The starting design is an 85-residue helical minibinder set against a MarR family transcriptional regulator from Microbacteriaceae. Its first two helices make most of the contact, with help from the following loop and the start of helix 3. Everything said here about structures and binding outcomes comes from computed predictions, with nothing measured.

Target: MTHERDPGQVLTELINEVFRANGAFLAAGNHLTSAAGLTAAKLQVLGFIRRGPVTVASLARSRGLSRQSVQEAANRLIADGLVEREENPDDGRAPLLRITAEGWRAFRATEPARDAWANQTARSVNVADIETTITVLRTLRDTISDGRPSRGQSERTIARQTPTVRP

Starting design: PSAKDLSPFELRERMDALFAKYGASKEVVRAAKRVHYRVVENLPDGDTDEDIYRKIAAAFRRWLDANPGIDPALAAAFRELFKDL

A model of the two together, with the target as the first chain:
């Protein structure tokens, strides 16, 4: 008879592991980018902006970051000359961010080390497990963002286990 | 060389040069900017740079097809910019 764990507790364990993994990914990213004068946070923002012009709001939604943290990173990237603002044809109050030539060069300078690290790190797991993990996390993110109400008297609650702020 | 080999900065510079060369109206320039940023805001995480540029090229081709009033020389230049995508 297979042991069946409480789904809510298993989800709580996953959430805590996601927070720890995020910290590890950021630390690795900071190490890989320090010689280029970037941080993992700046690289993440710059990497998204490199694809083409976007607003702060769109970037924050896409990356699951607060608008304030994205605006702060964008302001620093603009001060560094790696990103610039341009007029937004749909909303003059929400400028588009776009990469500069220097920003592109900085992004590309980190690429060999990032690619090597990603490929070596991925050897620690089966690719199929990575793909399953992506699917599970995407499903959870979509469910939470959907705002769908809990069914009726969903029971107890995860309120007492709601993730707390972590440093 | 293929458009997929351009940096995002170079791609934008080439589009801006085409707008200037053919005297594109402010309305055409704004519409083109809208096409570009709307594609980018919906890009999935797993795309390669080539995948991204193919999606941008497809979006611009759809826009040109939908707007036959755009200067034919400008439209042809945009199609040529993305010809390998």
């Amino acid at each position: 008879m297979t042991h069946e764990r409480d789904p809510g507790q298993v989800l709580t364990e996953l959430i805590n592991e996601v927070f720890r993994a995020n910290g590890a990914f950021l630390a690795a990213g900071n190490h890989l980018t320090s010689a280029a004068g970037l941080t993992a946070a700046k690289l993440q923002v710059l990497g998204f902006i490199r694809r083409g012009p976007v607003t702060v709001a769109s970037l924050a939604r896409s990356r699951g970051l607060s608008r304030q943290s994205v605006q702060e990173a964008a302001n620093r990237l603009i001060a560094d000359g790696l990103v610039e603002r341009e007029e937004n044809p749909d909303d003059g109050r929400a400028p588009l961010l776009r990469i500069t030539a220097e920003g592109w060069r900085a992004f590309r300078a980190t690429e060999p080390a990032r690619d090597a690290w990603a490929n070596q790190t991925a050897r620690s797991v089966n690719v199929a497990d990575i793909e399953t993990t992506i699917t599970v996390l995407r499903t959870l993110r979509d469910t939470i963002s959907d705002g769908r109400p809990s069914r009726g008297q969903s029971e107890r609650t995860i309120a007492r286990q709601t993730p707390t702020v972590r440093p | 060389p293929s458009a997929k080999d351009l940096s995002p900065f170079e791609l934008r510079e080439r589009m801006d040069a085409l707008f200037a060369k053919y005297g594109a109206s402010k309305e055409v320039v704004r519409a083109a900017k809208r096409v570009h940023y709307r594609v980018v805001e919906n890009l999935p995480d797993g795309d390669t740079d080539e995948d991204i540029y193919r999606k941008i090229a497809a979006a611009f081709r759809r826009w040109l097809d939908a707007n036959p009033g755009i200067d034919p020389a400008l439209a042809a230049a945009f199609r040529e910019l993305f010809k390998d995508l």

On binder helix 1, Pro8 and Phe9 rest on the target stretch from Ile99 to Trp104. Helix 2 offers arginines to the target's Glu87 and Asp90, lays Tyr37 on target Leu96, and tucks Val40 against target Arg51, Gly52 and Val54. Each trial modifies the best design so far, called the parent sequence, and is compared with it.

Trial 1 makes the substitution Lys26Arg on helix 2, where the lysine has no lasting contact with the target. Predicted affinity is about the same, and the parent sequence stays. The arginine only grazes target Glu87, probably too lightly to matter.

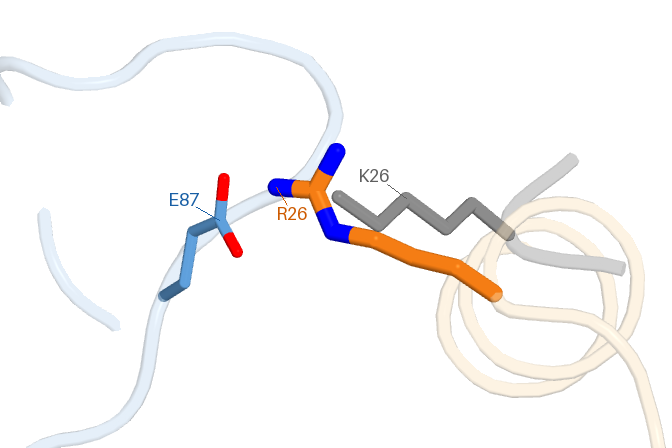
Lys26Arg beside target Glu87, with the old side chain in gray, the new one in orange and target residues in blue. The close-ups each come from a single predicted structure, whose polar contacts are dashed; the text follows the consensus of the predictions, so the two can differ.

Trial 2, Ile70Val, trims a loop residue that makes no regular target contact. The modelled interaction hardly changes, so the substitution is dropped. Valine also stays off the target, and a new salt bridge from binder Asp16 to target Arg98 brings no evident benefit.

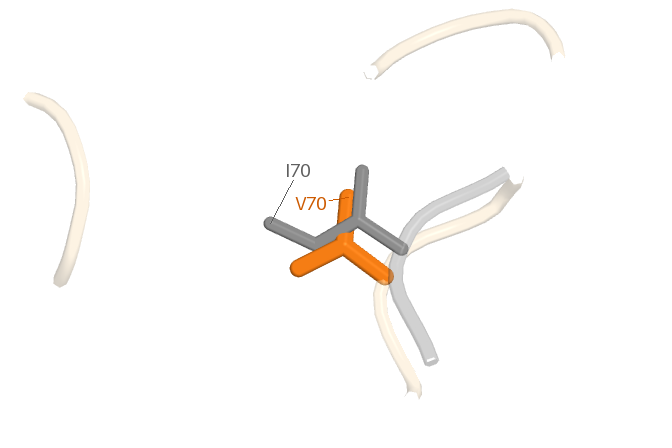
Ile70Val, with no target residue near enough to draw.

Trial 3 combines Arg12Gln, Glu41Asp, Pro44Asp and Asp45Lys. On helix 1, Arg12 pairs with target Glu86 but lies against the similarly charged target Arg98. Glu41 on helix 2 brushes target Ser58, while in the loop the Pro44 backbone hydrogen-bonds to target Arg51 and Asp45 pairs with target Arg63.

There is no clear predicted gain or loss, and the set is not kept. Gln12 hydrogen-bonds to target Arg98 and Asp41 engages target Ser58 and Arg61, but both loop positions lose their partners. These effects may cancel.

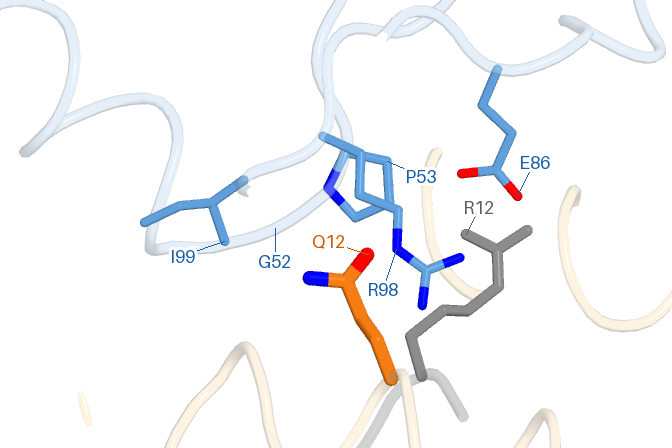
Arg12Gln among target Gly52, Pro53, Glu86, Arg98 and Ile99.

In trial 4, Tyr37Asp replaces the helix 2 ring that rests on target Leu96. Predicted affinity falls sharply, and tyrosine stays. The variant cannot be placed reliably on the target, so its contacts are unknown. A short, charged side chain is plausibly a poor cover for a nonpolar leucine.

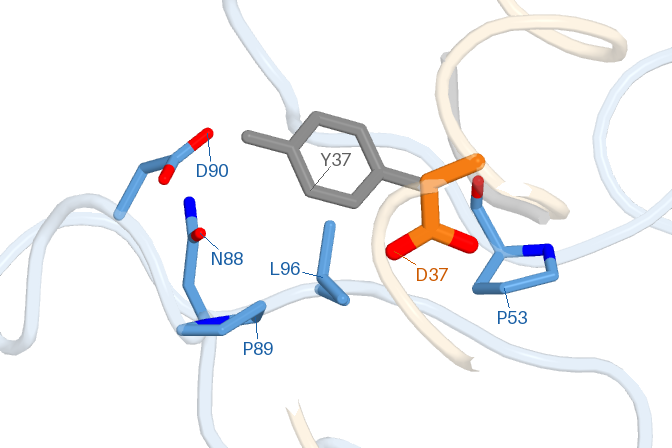
Tyr37Asp laid onto the parent's pose, with target Pro53, Asn88, Pro89, Asp90 and Leu96.

Trial 5 alters helix 2 with Arg30Ile, Arg34Lys, His36Val and Val40Tyr. The arginines lean on target Pro89 and form salt bridges with target Glu87 and Asp90, respectively. His36 touches target Pro53, and Val40 sits against target Arg51, Gly52 and Val54.

By the model, this variant is less likely to bind, and it is discarded. Ile30 and Lys34 still reach target Pro89 but lack the salt bridges, Val36 loses touch, and Tyr40 hydrogen-bonds to the backbone of target Arg51. The missing charge pairs are a reasonable suspect, though no substitution is tested alone.

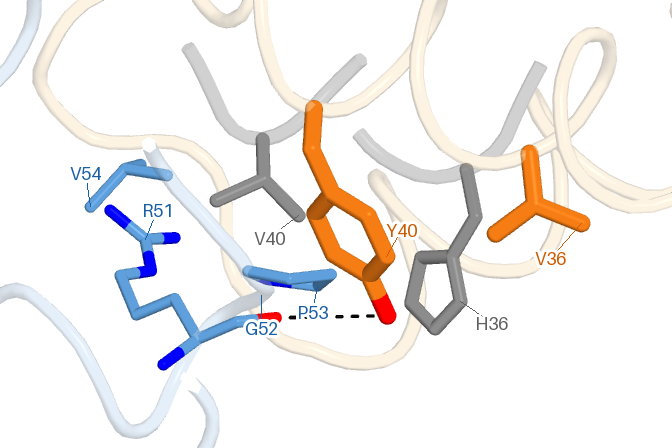
Val40Tyr and His36Val by target Arg51, Gly52, Pro53 and Val54.

Trial 6 puts an acid on helix 3 with Ile52Glu, where isoleucine lies against target Arg51. The prediction barely moves, leaving the parent sequence in place. Glutamate keeps that contact and adds a salt bridge, whose value may be offset by the cost of drawing charges out of water.

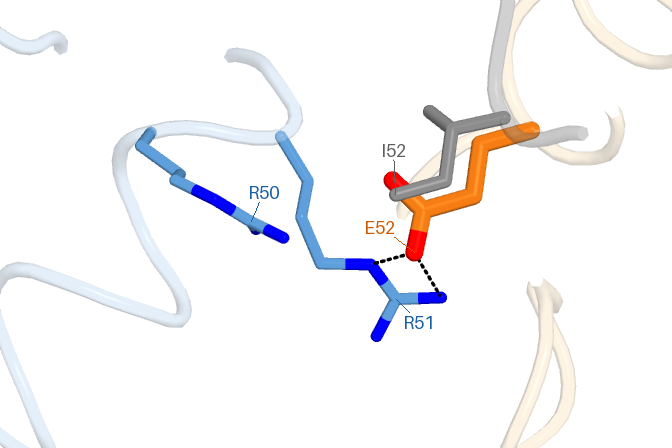
Ile52Glu next to target Arg50 and Arg51.

Trial 7 is Pro44Trp, at the loop residue whose backbone bonds to target Arg51. It is expected neither to help nor to hurt, and is not retained. Tryptophan makes the same backbone bond, and its large ring apparently adds little.

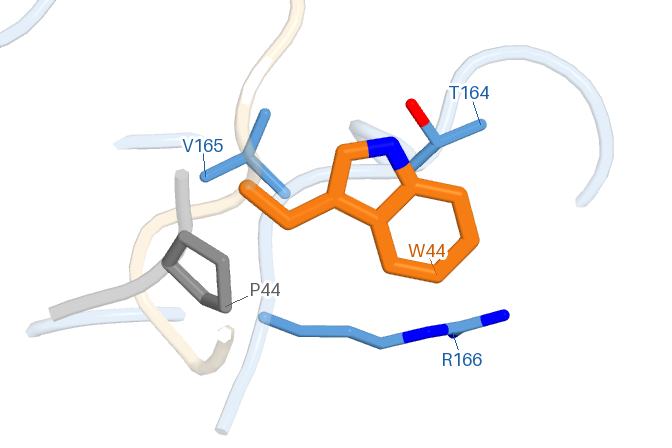
Pro44Trp with target Thr164, Val165 and Arg166.

Trial 8 turns to helix 1 with Phe9Thr, replacing a ring that lies on target Thr100 and Ala101. The result is a predicted gain, and this variant becomes the parent sequence. Threonine stays against target Ala101 and hydrogen-bonds to its backbone, while binder Pro8 leaves target Arg50. A small polar side chain may suit this spot because the target's backbone is within reach.

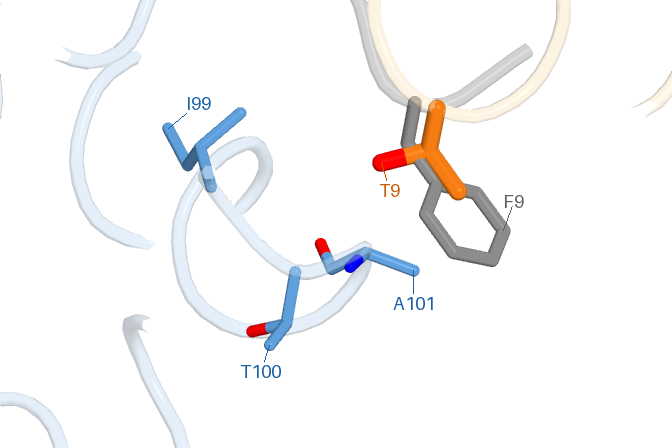
Phe9Thr against target Ile99, Thr100 and Ala101.

Trial 9 brings together Arg12Lys, Arg30Ile, Tyr37Gln and Glu41Gly. In the parent, the arginines pair with target Glu86 and Glu87, and Glu41 skims target Ser58. Tyr37 now contacts target Pro53, Pro89, Asp90 and Leu96, with a hydrogen bond to that aspartate.

The modelled interaction gets much weaker, and none of these is kept. Lys12 and Ile30 touch the target without salt bridges, and Gln37 holds on to target Leu96 alone. Losing the ring would fit trial 4, but the lost charge pairs or a helix-loosening glycine could also contribute.

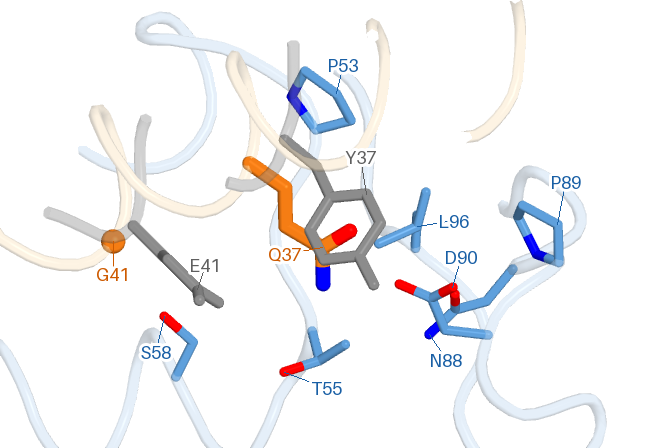
Tyr37Gln and Glu41Gly amid target residues including Pro53, Ser58, Pro89, Asp90 and Leu96.

Trial 10 applies Lys26Arg to the Thr9 parent, whose lysine has no settled partner on the target. Predicted affinity holds level, and lysine stays. The arginine finds no partner either.

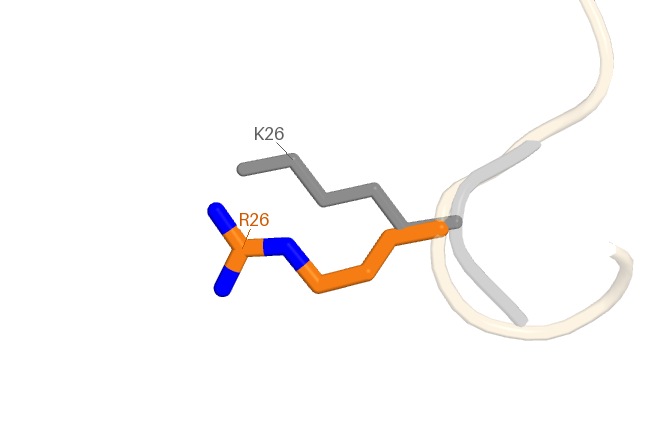
Lys26Arg in the Thr9 design, with no target residue in drawing range.

Trial 11, Arg12Tyr, removes the helix 1 charge that lies by both target Glu86 and target Arg98. Predicted affinity rises, and Tyr12 joins Thr9 in the parent sequence. The ring settles against target Pro53 and Arg98, while binder Val40 trades target Val54 for Pro53. Relief of repulsion may help, but the neutral glutamine in trial 3's mixture brought no gain, so aromatic packing probably matters too.

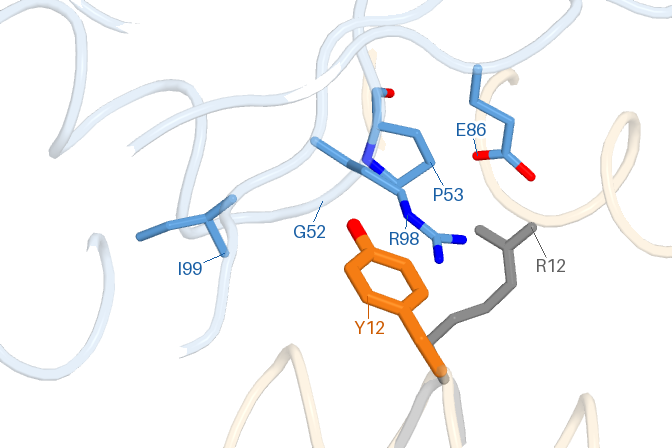
Arg12Tyr surrounded by target Gly52, Pro53, Glu86, Arg98 and Ile99.

In trial 12, His36Trp enlarges the helix 2 ring that touches target Pro53. A large predicted loss follows, so histidine remains. Tryptophan contacts target Gly52 and Pro53 and bonds to the backbone of target Arg51. However, binder Arg38 loses its salt bridge to target Asp90, and binder Val40 leaves target Pro53. The added bulk may disturb how the whole helix sits.

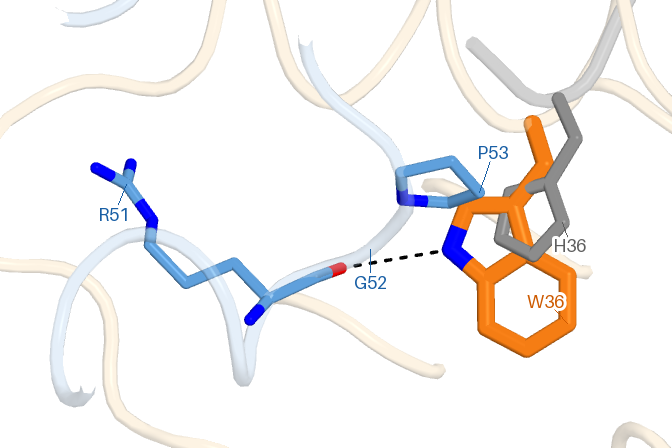
His36Trp alongside target Arg51, Gly52 and Pro53.

Trial 13 tests Lys26Arg with Tyr12 present and the lysine still free of the target. The variant is about as likely to bind, by the model, and is set aside. Arginine again makes no stable contact, suggesting that this position lies outside the working interface.

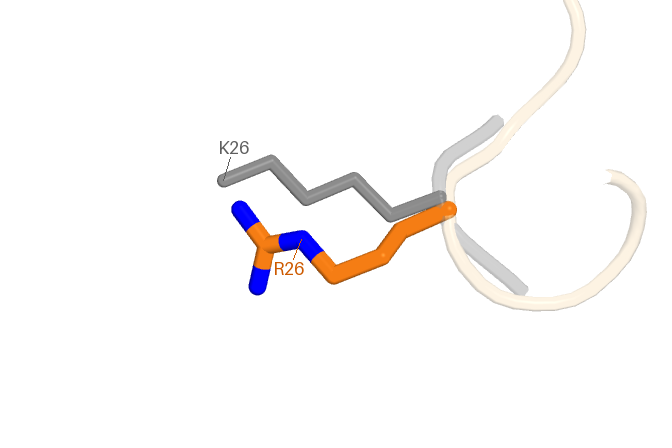
Lys26Arg in the Tyr12 design, with no target residue close enough to show.

Trial 14 makes Leu43Tyr in the loop, where leucine both nestles against target Arg51 and hydrogen-bonds to it through the backbone. This substitution is expected to hurt and is not adopted. Tyrosine keeps the packing but loses the bond, and the binder shifts, bringing its Asp47 and Asp49 to that arginine. The larger ring may not fit the original arrangement.

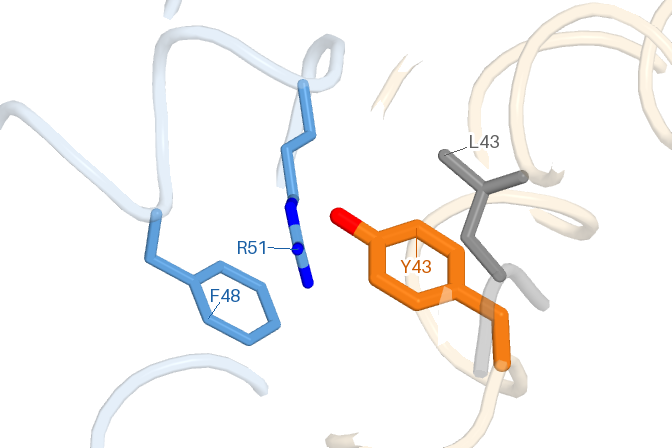
Leu43Tyr near target Phe48 and Arg51.

Trial 15 combines the reversion Thr9Phe with Pro44Asp, Ile70Val and Ala77Val. In the parent, Thr9 bonds to the backbone of target Ala101 and Pro44 only just reaches target Arg51. Neither Ile70 nor Ala77, on helix 4, has a persistent target contact.

The modelled interaction gets stronger, and all four substitutions enter the parent sequence. Phe9 now lies across target Ile99, Thr100, Ala101 and Trp104, and its backbone bonds to that of target Arg50. Binder Pro8 moves to target Arg51, which also bonds to the Asp44 backbone. Tyr12 gains a hydrogen bond to target Glu86, His36 leaves target Pro53, and both new valines stay off the interface.

Since threonine was favored in trial 8, the preference at position 9 may depend on its surroundings, perhaps including Tyr12. No single substitution can be credited here.

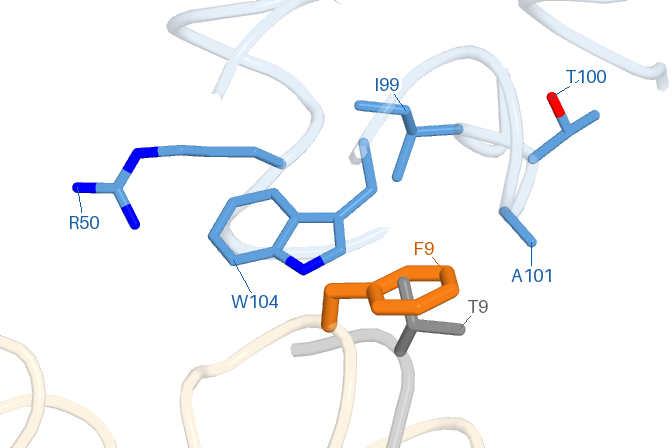
Thr9Phe with the old binder laid onto the new pose, showing target Arg50, Ile99, Thr100, Ala101 and Trp104.

Trial 16, Arg38Leu, replaces a helix 2 arginine that pairs with target Asp90. Predicted affinity is essentially unchanged, and arginine stays. Leucine makes no lasting contact, but a salt bridge appears between binder Glu41 and target Arg61 and may compensate.

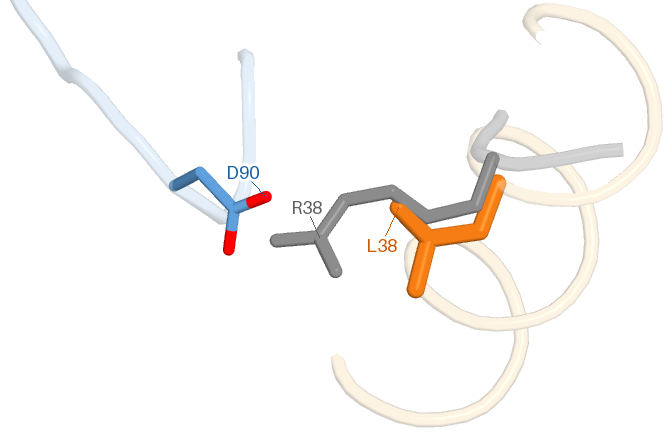
Arg38Leu beside target Asp90.

The best design overall comes from trial 15. It differs from the start by Arg12Tyr, Pro44Asp, Ile70Val and Ala77Val, and shows a large predicted gain over it, with a confidently modelled interface.

Final design: PSAKDLSPFELYERMDALFAKYGASKEVVRAAKRVHYRVVENLDDGDTDEDIYRKIAAAFRRWLDANPGVDPALAAVFRELFKDL

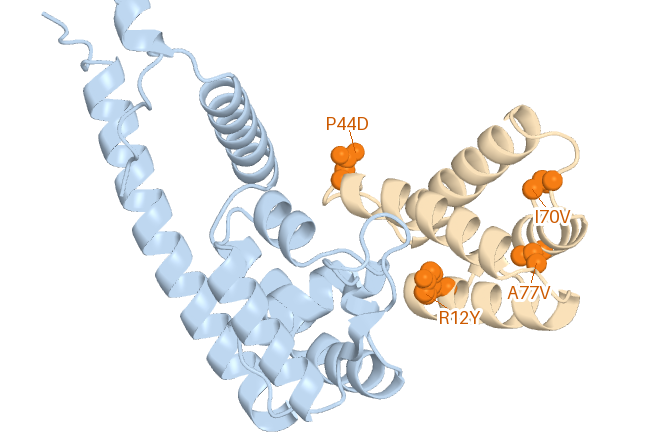
The whole final complex, with the target in pale blue, the binder in pale orange and side chains that differ from the start as orange spheres.

For this target, the predictions favor aromatic packing flanked by complementary charges. They prefer tyrosine at binder position 37, over target Leu96, and at position 12, against target Pro53, Glu86 and Arg98. Position 9 can use threonine's hydrogen bond or phenylalanine's broad surface, apparently depending on context. Binder Arg30 and Arg34 meet the target's acidic Glu87 and Asp90, while binder Asp45 and Asp49 meet its Arg63 and Arg50. Modest aliphatic side chains at positions 40 and 43 fit around target Arg51.

The predictions argue against replacing Tyr37 with a smaller polar residue, putting tryptophan at 36 or tyrosine at 43, and, less certainly, stripping the arginines from 30 and 34. The single substitutions tried at 26, 38, 44, 52 and 70 make little difference, and an added contact is worth having only when the rest of the modelled interface holds up around it.